# Editing a nanobody against an Hpt domain

The target was an Hpt (histidine phosphotransfer) domain-containing protein from a Calditrichota bacterium. Its binding site was mostly helical, with a hydrophobic stretch bordered by charged and polar side chains.

Target sequence: MKNDVLNEAELRERLDNDMTLLAELAAIFREDYPPLLAKIGNAIARRDGPALQESAHTLKGAVANFYAPLAVAAAGKLEYSGKISDFSSAGEDYARLQSCIEQVQIALARLLAE

Starting nanobody: QVQLQESGGGLVQPGGSLRLSCAASGRTGSIDAMGWFRQAPGKGREFVASIRWSDGSTDYTDSVKGRFTISRDNAKNTMYLQMNNLKPEDTATYYCARLYELPGFGRFLAESHWGQGTQVTVSS

A model of the two together, with the target as the first chain:
């Protein structure tokens, strides 16, 4: 599992190897991230800088719980785009964020199956 | 790893007081927050109180507000629960648990492994 997708060692160390707790955290994220992605997509479609900044910031915090630097960076880029109201790469950045989150979900599923 | 040990329980009359302690050992530098939970026989776990380790901010379930006070001594890695004006409904096994802060979700998530706890019995 690549550390850039999800740093398993840091995640296990933070949670003291409590795999039941990891499953609960993963379940919370699975339920919560789709509405956040929808808010980000809607903010991009409306070119609403403040809404993009706020929703991307929230998702950035959520993915940070998993020590997932690629997902954190992808959310952070959209957060900054919202802050300065620069939508020139927002479509591509949104697709990258979705891909990064999918990779986190795959990594979590593998870790929980072990 | 972080290990937690509860102590301080006992038998008291209604209106009485007890002070519970929760000593943490091991890799205590990674503690975000700690909390007290309680469980009466045949019932589920109930949140009682929590304290954030960094700034000492607290939260309480409604039924104990004004009667219970949670505190911490970071130097000793120990959390306390001062329980005043105890009522029969406070009777339970009390557990301390490590809480994990979840940025972006605005909540804590409790560890799944619990010790034996300490019994509090409020009876005339």
């Amino acid at each position: 599992m690549k550390n850039d997708v999800l740093n398993e060692a840091e995640l296990r160390e933070r949670l003291d190897n409590d795999m039941t707790l990891l499953a609960e955290l993963a379940a919370i994220f699975r339920e919560d991230y789709p509405p956040l992605l929808a808010k980000i997509g809607n903010a991009i479609a409306r070119r609403d800088g403040p809404a993009l900044q706020e929703s991307a910031h929230t998702l950035k915090g959520a993915v940070a719980n998993f020590y997932a630097p690629l997902a954190v960076a992808a959310a952070g880029k959209l957060e900054y785009s919202g802050k300065i109201s620069d939508f020139s790469s927002a479509g591509e950045d949104y697709a990258r964020l979705q891909s990064c989150i999918e990779q986190v979900q795959i990594a979590l599923a593998r870790l929980l199956a072990e | 790893q972080v290990q937690l040990q509860e102590s301080g329980g006992g038998l008291v009359q209604p209106g009485g007081s007890l002070r519970l302690s929760c000593a943490a050992s091991g890799r205590t530098g990674s503690i975000d927050a700690m909390g007290w939970f309680r469980q009466a026989p045949g019932k589920g776990r109930e949140f009682v109180a929590s304290i954030r380790w960094s700034d000492g901010s607290t939260d309480y379930t409604d039924s104990v507000k004004g009667r219970f006070t949670i505190s911490r001594d970071n130097a000793k890695n120990t959390m306390y629960l001062q329980m005043n004006n105890l009522k029969p409904e406070d009777t339970a096994t009390y557990y301390c648990a490590r809480l994990y802060e979840l940025p972006g979700f605005g909540r804590f998530l409790a560890e799944s492994h619990w010790g034996q706890g300490t019994q509090v019995t409020v009876s005339s």

Residues are numbered sequentially along each chain, not by an antibody scheme. All structures and outcomes here came from computational prediction, not from experiments. Each candidate was made from, and compared with, the best design so far, called the template.

## The CDR3 loop and its base

The first candidate, F105N in CDR3, was predicted to destabilize the complex. The binder's Phe105 had rested against the target's Ile28, Phe29, Asp32 and Ala62, whereas asparagine made no lasting contact. A small polar amide was probably a poor substitute for a ring on this largely greasy surface.

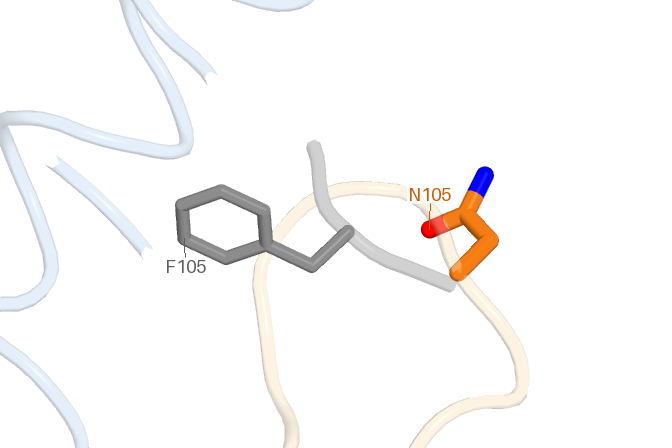
F105N, with the old binder laid onto the new pose and no target residue near enough to draw; close-ups show the old side chain in gray, the new in orange and target residues in blue. Only one of the repeated predictions is pictured each time, with dashes for its possible hydrogen bonds; the text goes by what most predictions agree on, which may be fewer bonds.

R98S, at the base of CDR3, was expected to reduce affinity sharply. The binder's Arg98 had only grazed the target's Arg14 and Asp16, yet with serine there the complex could not be modelled reliably. Such light contacts did not explain the result, though the arginine may have supported the loop or complemented the nearby acid.

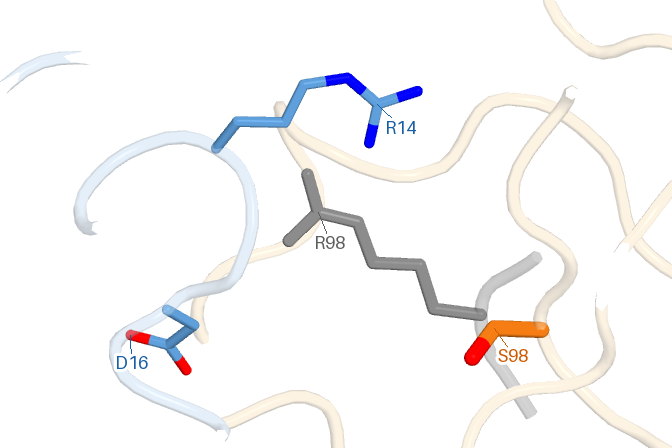
R98S beside the target's Arg14 and Asp16.

Together, L102I and G104T were predicted to destabilize the complex. Ile102 kept leucine's contact with the target's Leu25. Thr104 pressed against the target's Thr58 and Ala62 and hydrogen-bonded to the backbone of Gly61 and Ala62, all of which glycine had only brushed. However, the binder's Pro103 lost its contact with Gly61 and its backbone hydrogen bond to Asn65, so the new interactions may have come at a neighbor's expense.

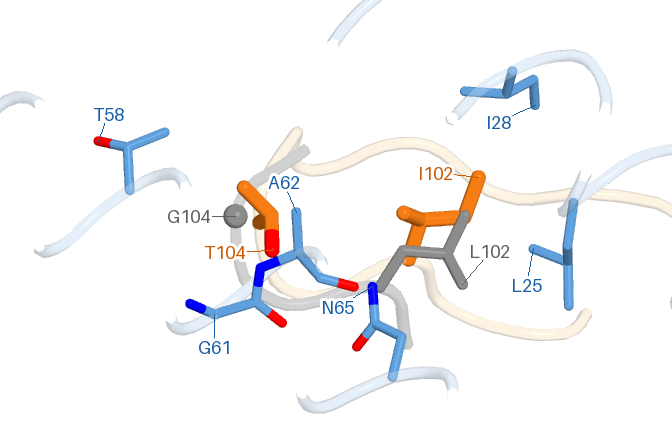
L102I and G104T with the target's Leu25, Ile28, Thr58, Gly61, Ala62 and Asn65.

A large drop in affinity was expected when F105N was combined with R107P. No trustworthy pose emerged. Besides removing the phenyl ring, the pair replaced the binder's Arg107, which had leaned on the target's Ile28. Since this fared worse than F105N alone, proline probably added harm, perhaps by constraining the backbone.

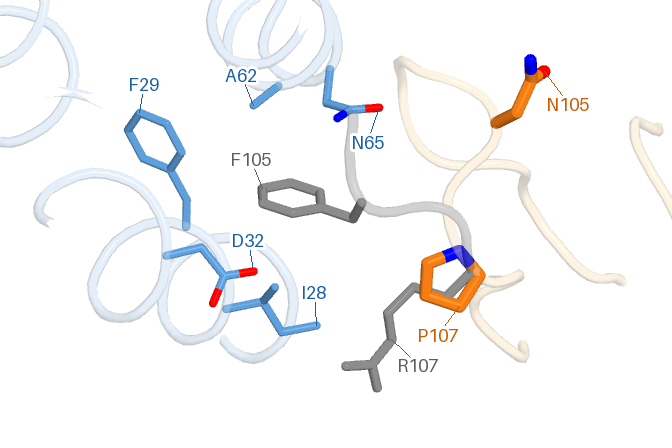
F105N and R107P laid onto the template's pose, near the target's Ile28, Phe29, Asp32, Ala62 and Asn65.

## Around the target's Arg14 and Asp18

The charge reversal E111K in CDR3 was expected to reduce affinity. The binder's Glu111 had lain at the fringe of the target's Asp18 and Leu21, and lysine formed a salt bridge with the first and packed against the second. Meanwhile the binder's Ser112 lost its backbone hydrogen bond to Asp18. An exposed salt bridge may have been too little compensation.

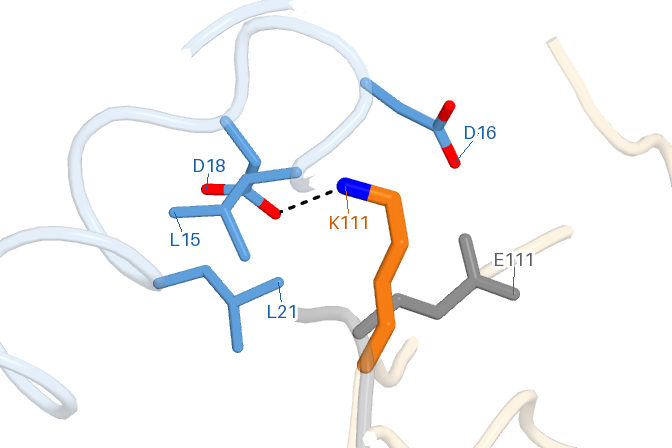
E111K with the target's Leu15, Asp16, Asp18 and Leu21.

The next candidate carried Y100I and G104Q and was predicted to destabilize the complex. Ile100 retained tyrosine's contacts with the target's Arg14, Leu15 and Leu21, and Gln104 settled against Gly61 and Ala62. The binder's Pro103 again lost Gly61 and Asn65, while its Phe105 left Phe29. The echo of G104T cast suspicion on position 104, although neither edit was tested alone.

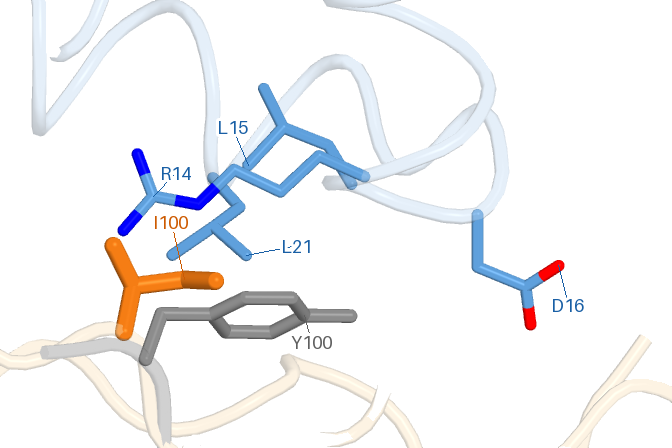
Y100I with the target's Arg14, Leu15, Asp16 and Leu21.

D32E, in the binder's CDR1, was predicted to stabilize the complex. Aspartate and glutamate both formed a salt bridge with the target's Arg14, so the contacts offered no clear explanation. The extra methylene may have let the charges meet with less strain. This candidate became the template.

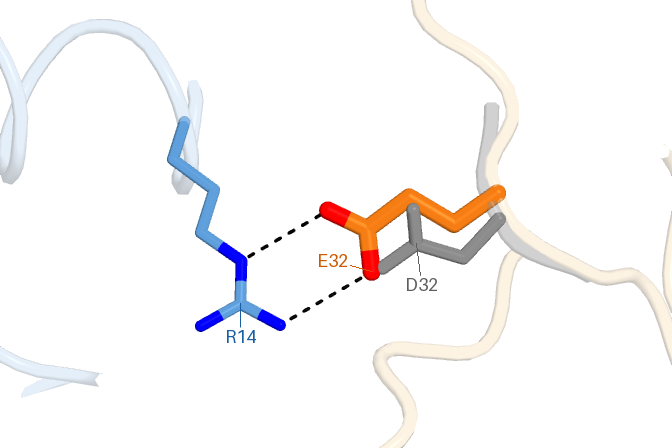
The binder's D32E edit beside the target's Arg14.

## The central helical face and its rim

Affinity was expected to rise with L102F. The binder's Leu102 had touched only the target's Leu25, while phenylalanine also reached Arg14, Leu15 and Asn65. Although the binder's Tyr100 gave up its contact with Arg14, the flat ring apparently filled this space more completely. Phe102 joined Glu32 in the template.

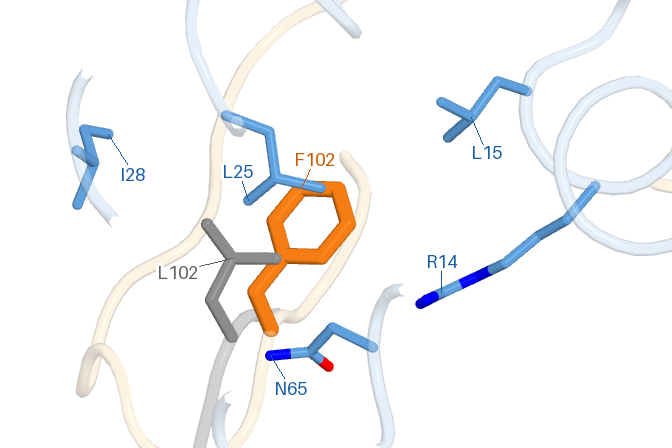
L102F with the target's Arg14, Leu15, Leu25, Ile28 and Asn65.

F102W with E111H was predicted to destabilize the complex severely. Tryptophan kept the target's Leu25 and Asn65 but lost Arg14 and Leu15, and His111 merely skimmed Asp18 and Leu21. The larger ring may have fitted less well, but the histidine could also have been responsible.

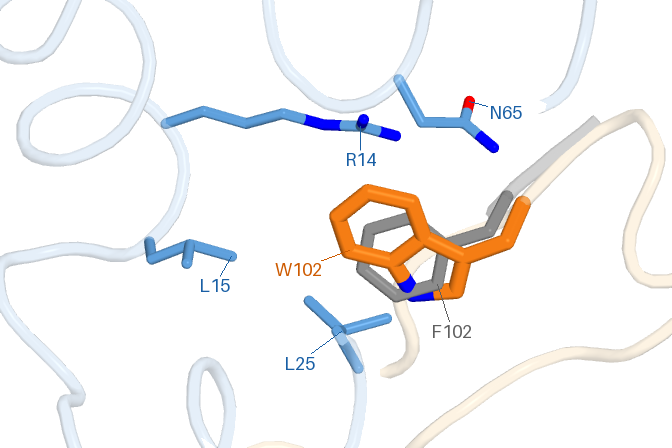
F102W with the target's Arg14, Leu15, Leu25 and Asn65.

A110G, which removed a single methyl group from CDR3, was expected to reduce affinity greatly. Neither alanine nor glycine made much contact with the target. Despite some gains elsewhere, the binder's Leu109 lost the target's Leu21, and its Ser112 lost both Thr20 and the backbone hydrogen bond to Asp18. Glycine's flexibility plausibly unsettled the segment that positioned these neighbors.

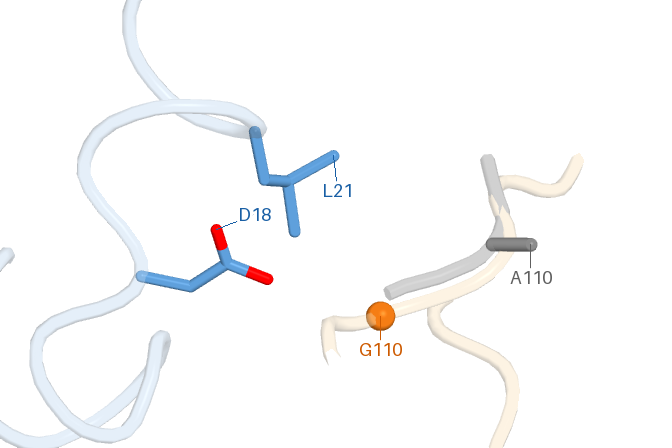
A110G near the target's Asp18 and Leu21.

The adjacent edits F105L and G106R were predicted to stabilize the complex. In the template, Phe105 had touched the target's Leu25, Ile28, Phe29, Ala62, Asn65 and Phe66, and leucine kept these partners except for exchanging Asn65 for Asp32. Gly106 had made no stable contact, but arginine lay against the target's Ile28 and formed a salt bridge with its Asp32. The pair seemed to preserve hydrophobic packing while matching a charge at its edge, though the credit could not be divided. Both edits entered the template.

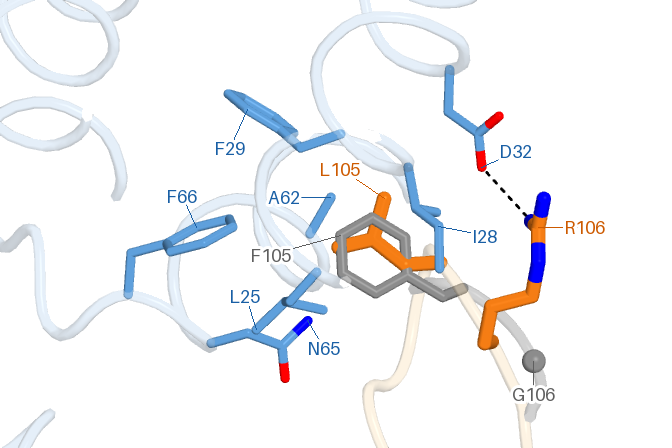
F105L and G106R with the target's Leu25, Ile28, Phe29, Asp32, Ala62, Asn65 and Phe66.

## The CDR3 turn and flanking positions

For P103K, the prediction was a marked destabilization of the complex. The binder's Pro103 had made backbone hydrogen bonds with the target's Ala62 and Asn65. Lysine kept the latter and touched Gly61 and Asn65, but lost the former. Farther away, the binder's Arg98 lost a salt bridge to Asp16, its Glu101 a backbone hydrogen bond to Arg14, and its Phe102 the contact with Leu15. Tyr100 gained contacts, but the spread of losses suggested that proline had held the loop in shape.

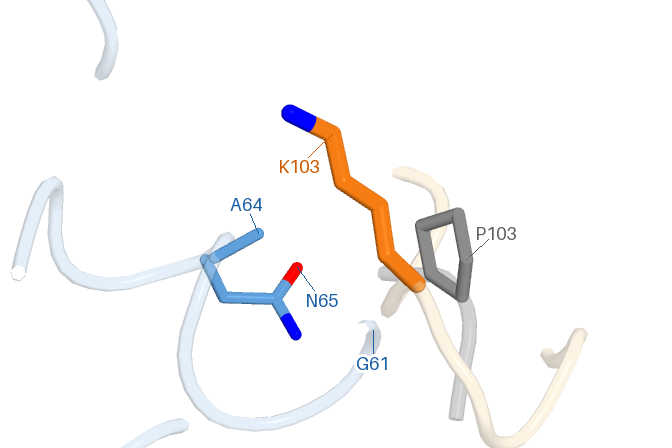
P103K with the target's Gly61, Ala64 and Asn65.

E111I was expected to reduce affinity substantially. Glutamate had been only loosely associated with the target's Asp18 and Leu21, and isoleucine made no persistent contact. The binder's Leu105, Arg106 and Leu109 lost Phe66, Ile28 and Leu21, respectively. As with lysine here, the cost seemed indirect, perhaps arising from a shift in the loop.

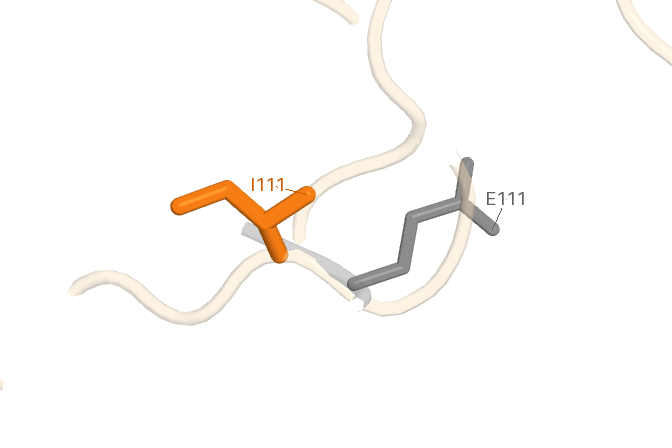
E111I, with the old binder laid onto the new pose and no target residue close enough to show.

Pairing F102L with P103I was predicted to destabilize the complex strongly. Leu102 traded the target's Leu15 for Ile28. Ile103 touched Gly61 and kept the bond to Asn65 but, like lysine, lacked the one to Ala62. The binder's Leu105 also came away from Phe29 and Phe66. Earlier single edits had favored both phenylalanine and proline, so each replacement may have contributed.

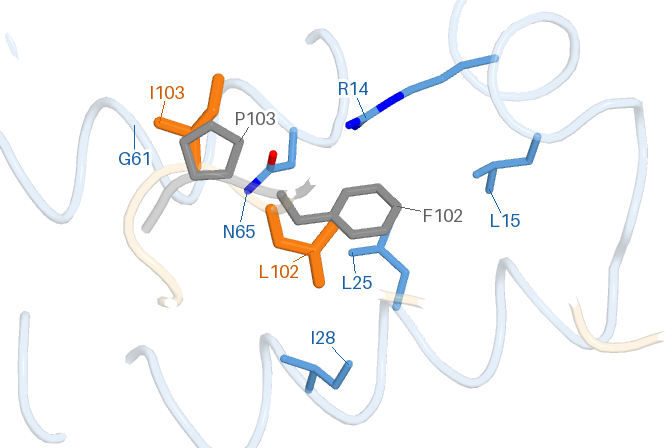
F102L and P103I with the target's Arg14, Leu15, Leu25, Ile28, Gly61 and Asn65.

Much lower affinity was expected from F102Y with L105Q. Tyr102 also exchanged the target's Leu15 for Ile28. Gln105 gave up all of leucine's packing for a hydrogen bond to the target's Asp32, and the binder's Arg106 lost both its partners. This resembled the loss of packing with Asn105, though tyrosine's share remained unknown.

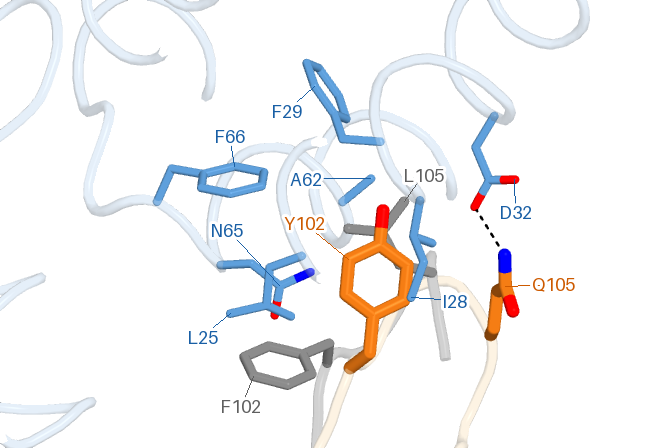
F102Y and L105Q with the target's Leu25, Ile28, Phe29, Asp32, Ala62, Asn65 and Phe66.

E32Y and G104L together were predicted to destabilize the complex considerably. The binder's Tyr32 lost the salt bridge to the target's Arg14 and found no replacement. Leu104 reached the target's His57, Thr58 and Gly61, but the binder's Pro103 lost its bond to Asn65, as in every candidate that replaced Gly104. Either the missing charge or a distorted turn could have mattered.

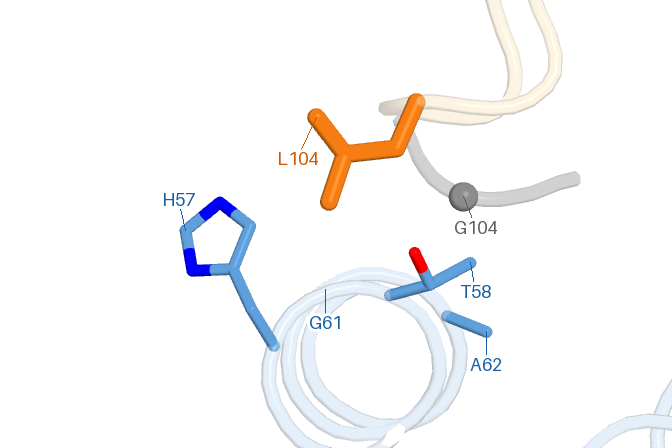
G104L with the target's His57, Thr58, Gly61 and Ala62.

## The resulting interface

The best design carried D32E, L102F, F105L and G106R. It had a confidently modelled interface and was expected to have much higher affinity than the starting nanobody.

Final sequence: QVQLQESGGGLVQPGGSLRLSCAASGRTGSIEAMGWFRQAPGKGREFVASIRWSDGSTDYTDSVKGRFTISRDNAKNTMYLQMNNLKPEDTATYYCARLYEFPGLRRFLAESHWGQGTQVTVSS

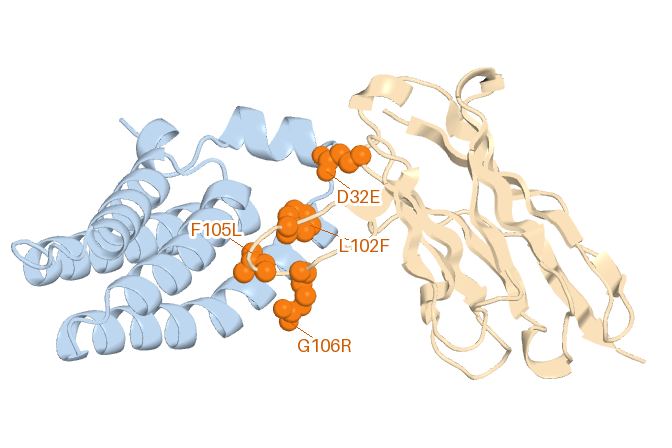
The whole final complex, with the target in pale blue, the binder in pale orange and side chains that differ from the start as orange spheres.

Against this target, the predictions favored a hydrophobic CDR3 face. The binder's Tyr100 covered the target's Leu15 and Leu21, Phe102 spanned Leu15, Leu25 and Asn65, and Leu109 lay along Leu21, Glu24, Leu25 and Ile28. Position 105 called for a nonpolar side chain against Ile28, Phe29, Ala62 and Phe66, with leucine in the best design.

Around that face, the favored design matched charges: binder Glu32 to target Arg14, binder Arg98 to target Asp16, and binder Arg106 to target Asp32. Hydrogen bonds ran from the binder's Glu101 to Arg14, Pro103 to Ala62 and Asn65, and Ser112 to Asp18.

The predictions argued against polar amides at binder position 105 and against replacing Arg98, Pro103, Ala110 or Glu111 with the residues tried, even where direct contact was slight. They also leaned toward keeping Gly104 and avoiding tryptophan or tyrosine at 102, although that evidence came only from paired edits. New contacts were generally not favored when they came at the cost of the loop's existing backbone hydrogen bonds.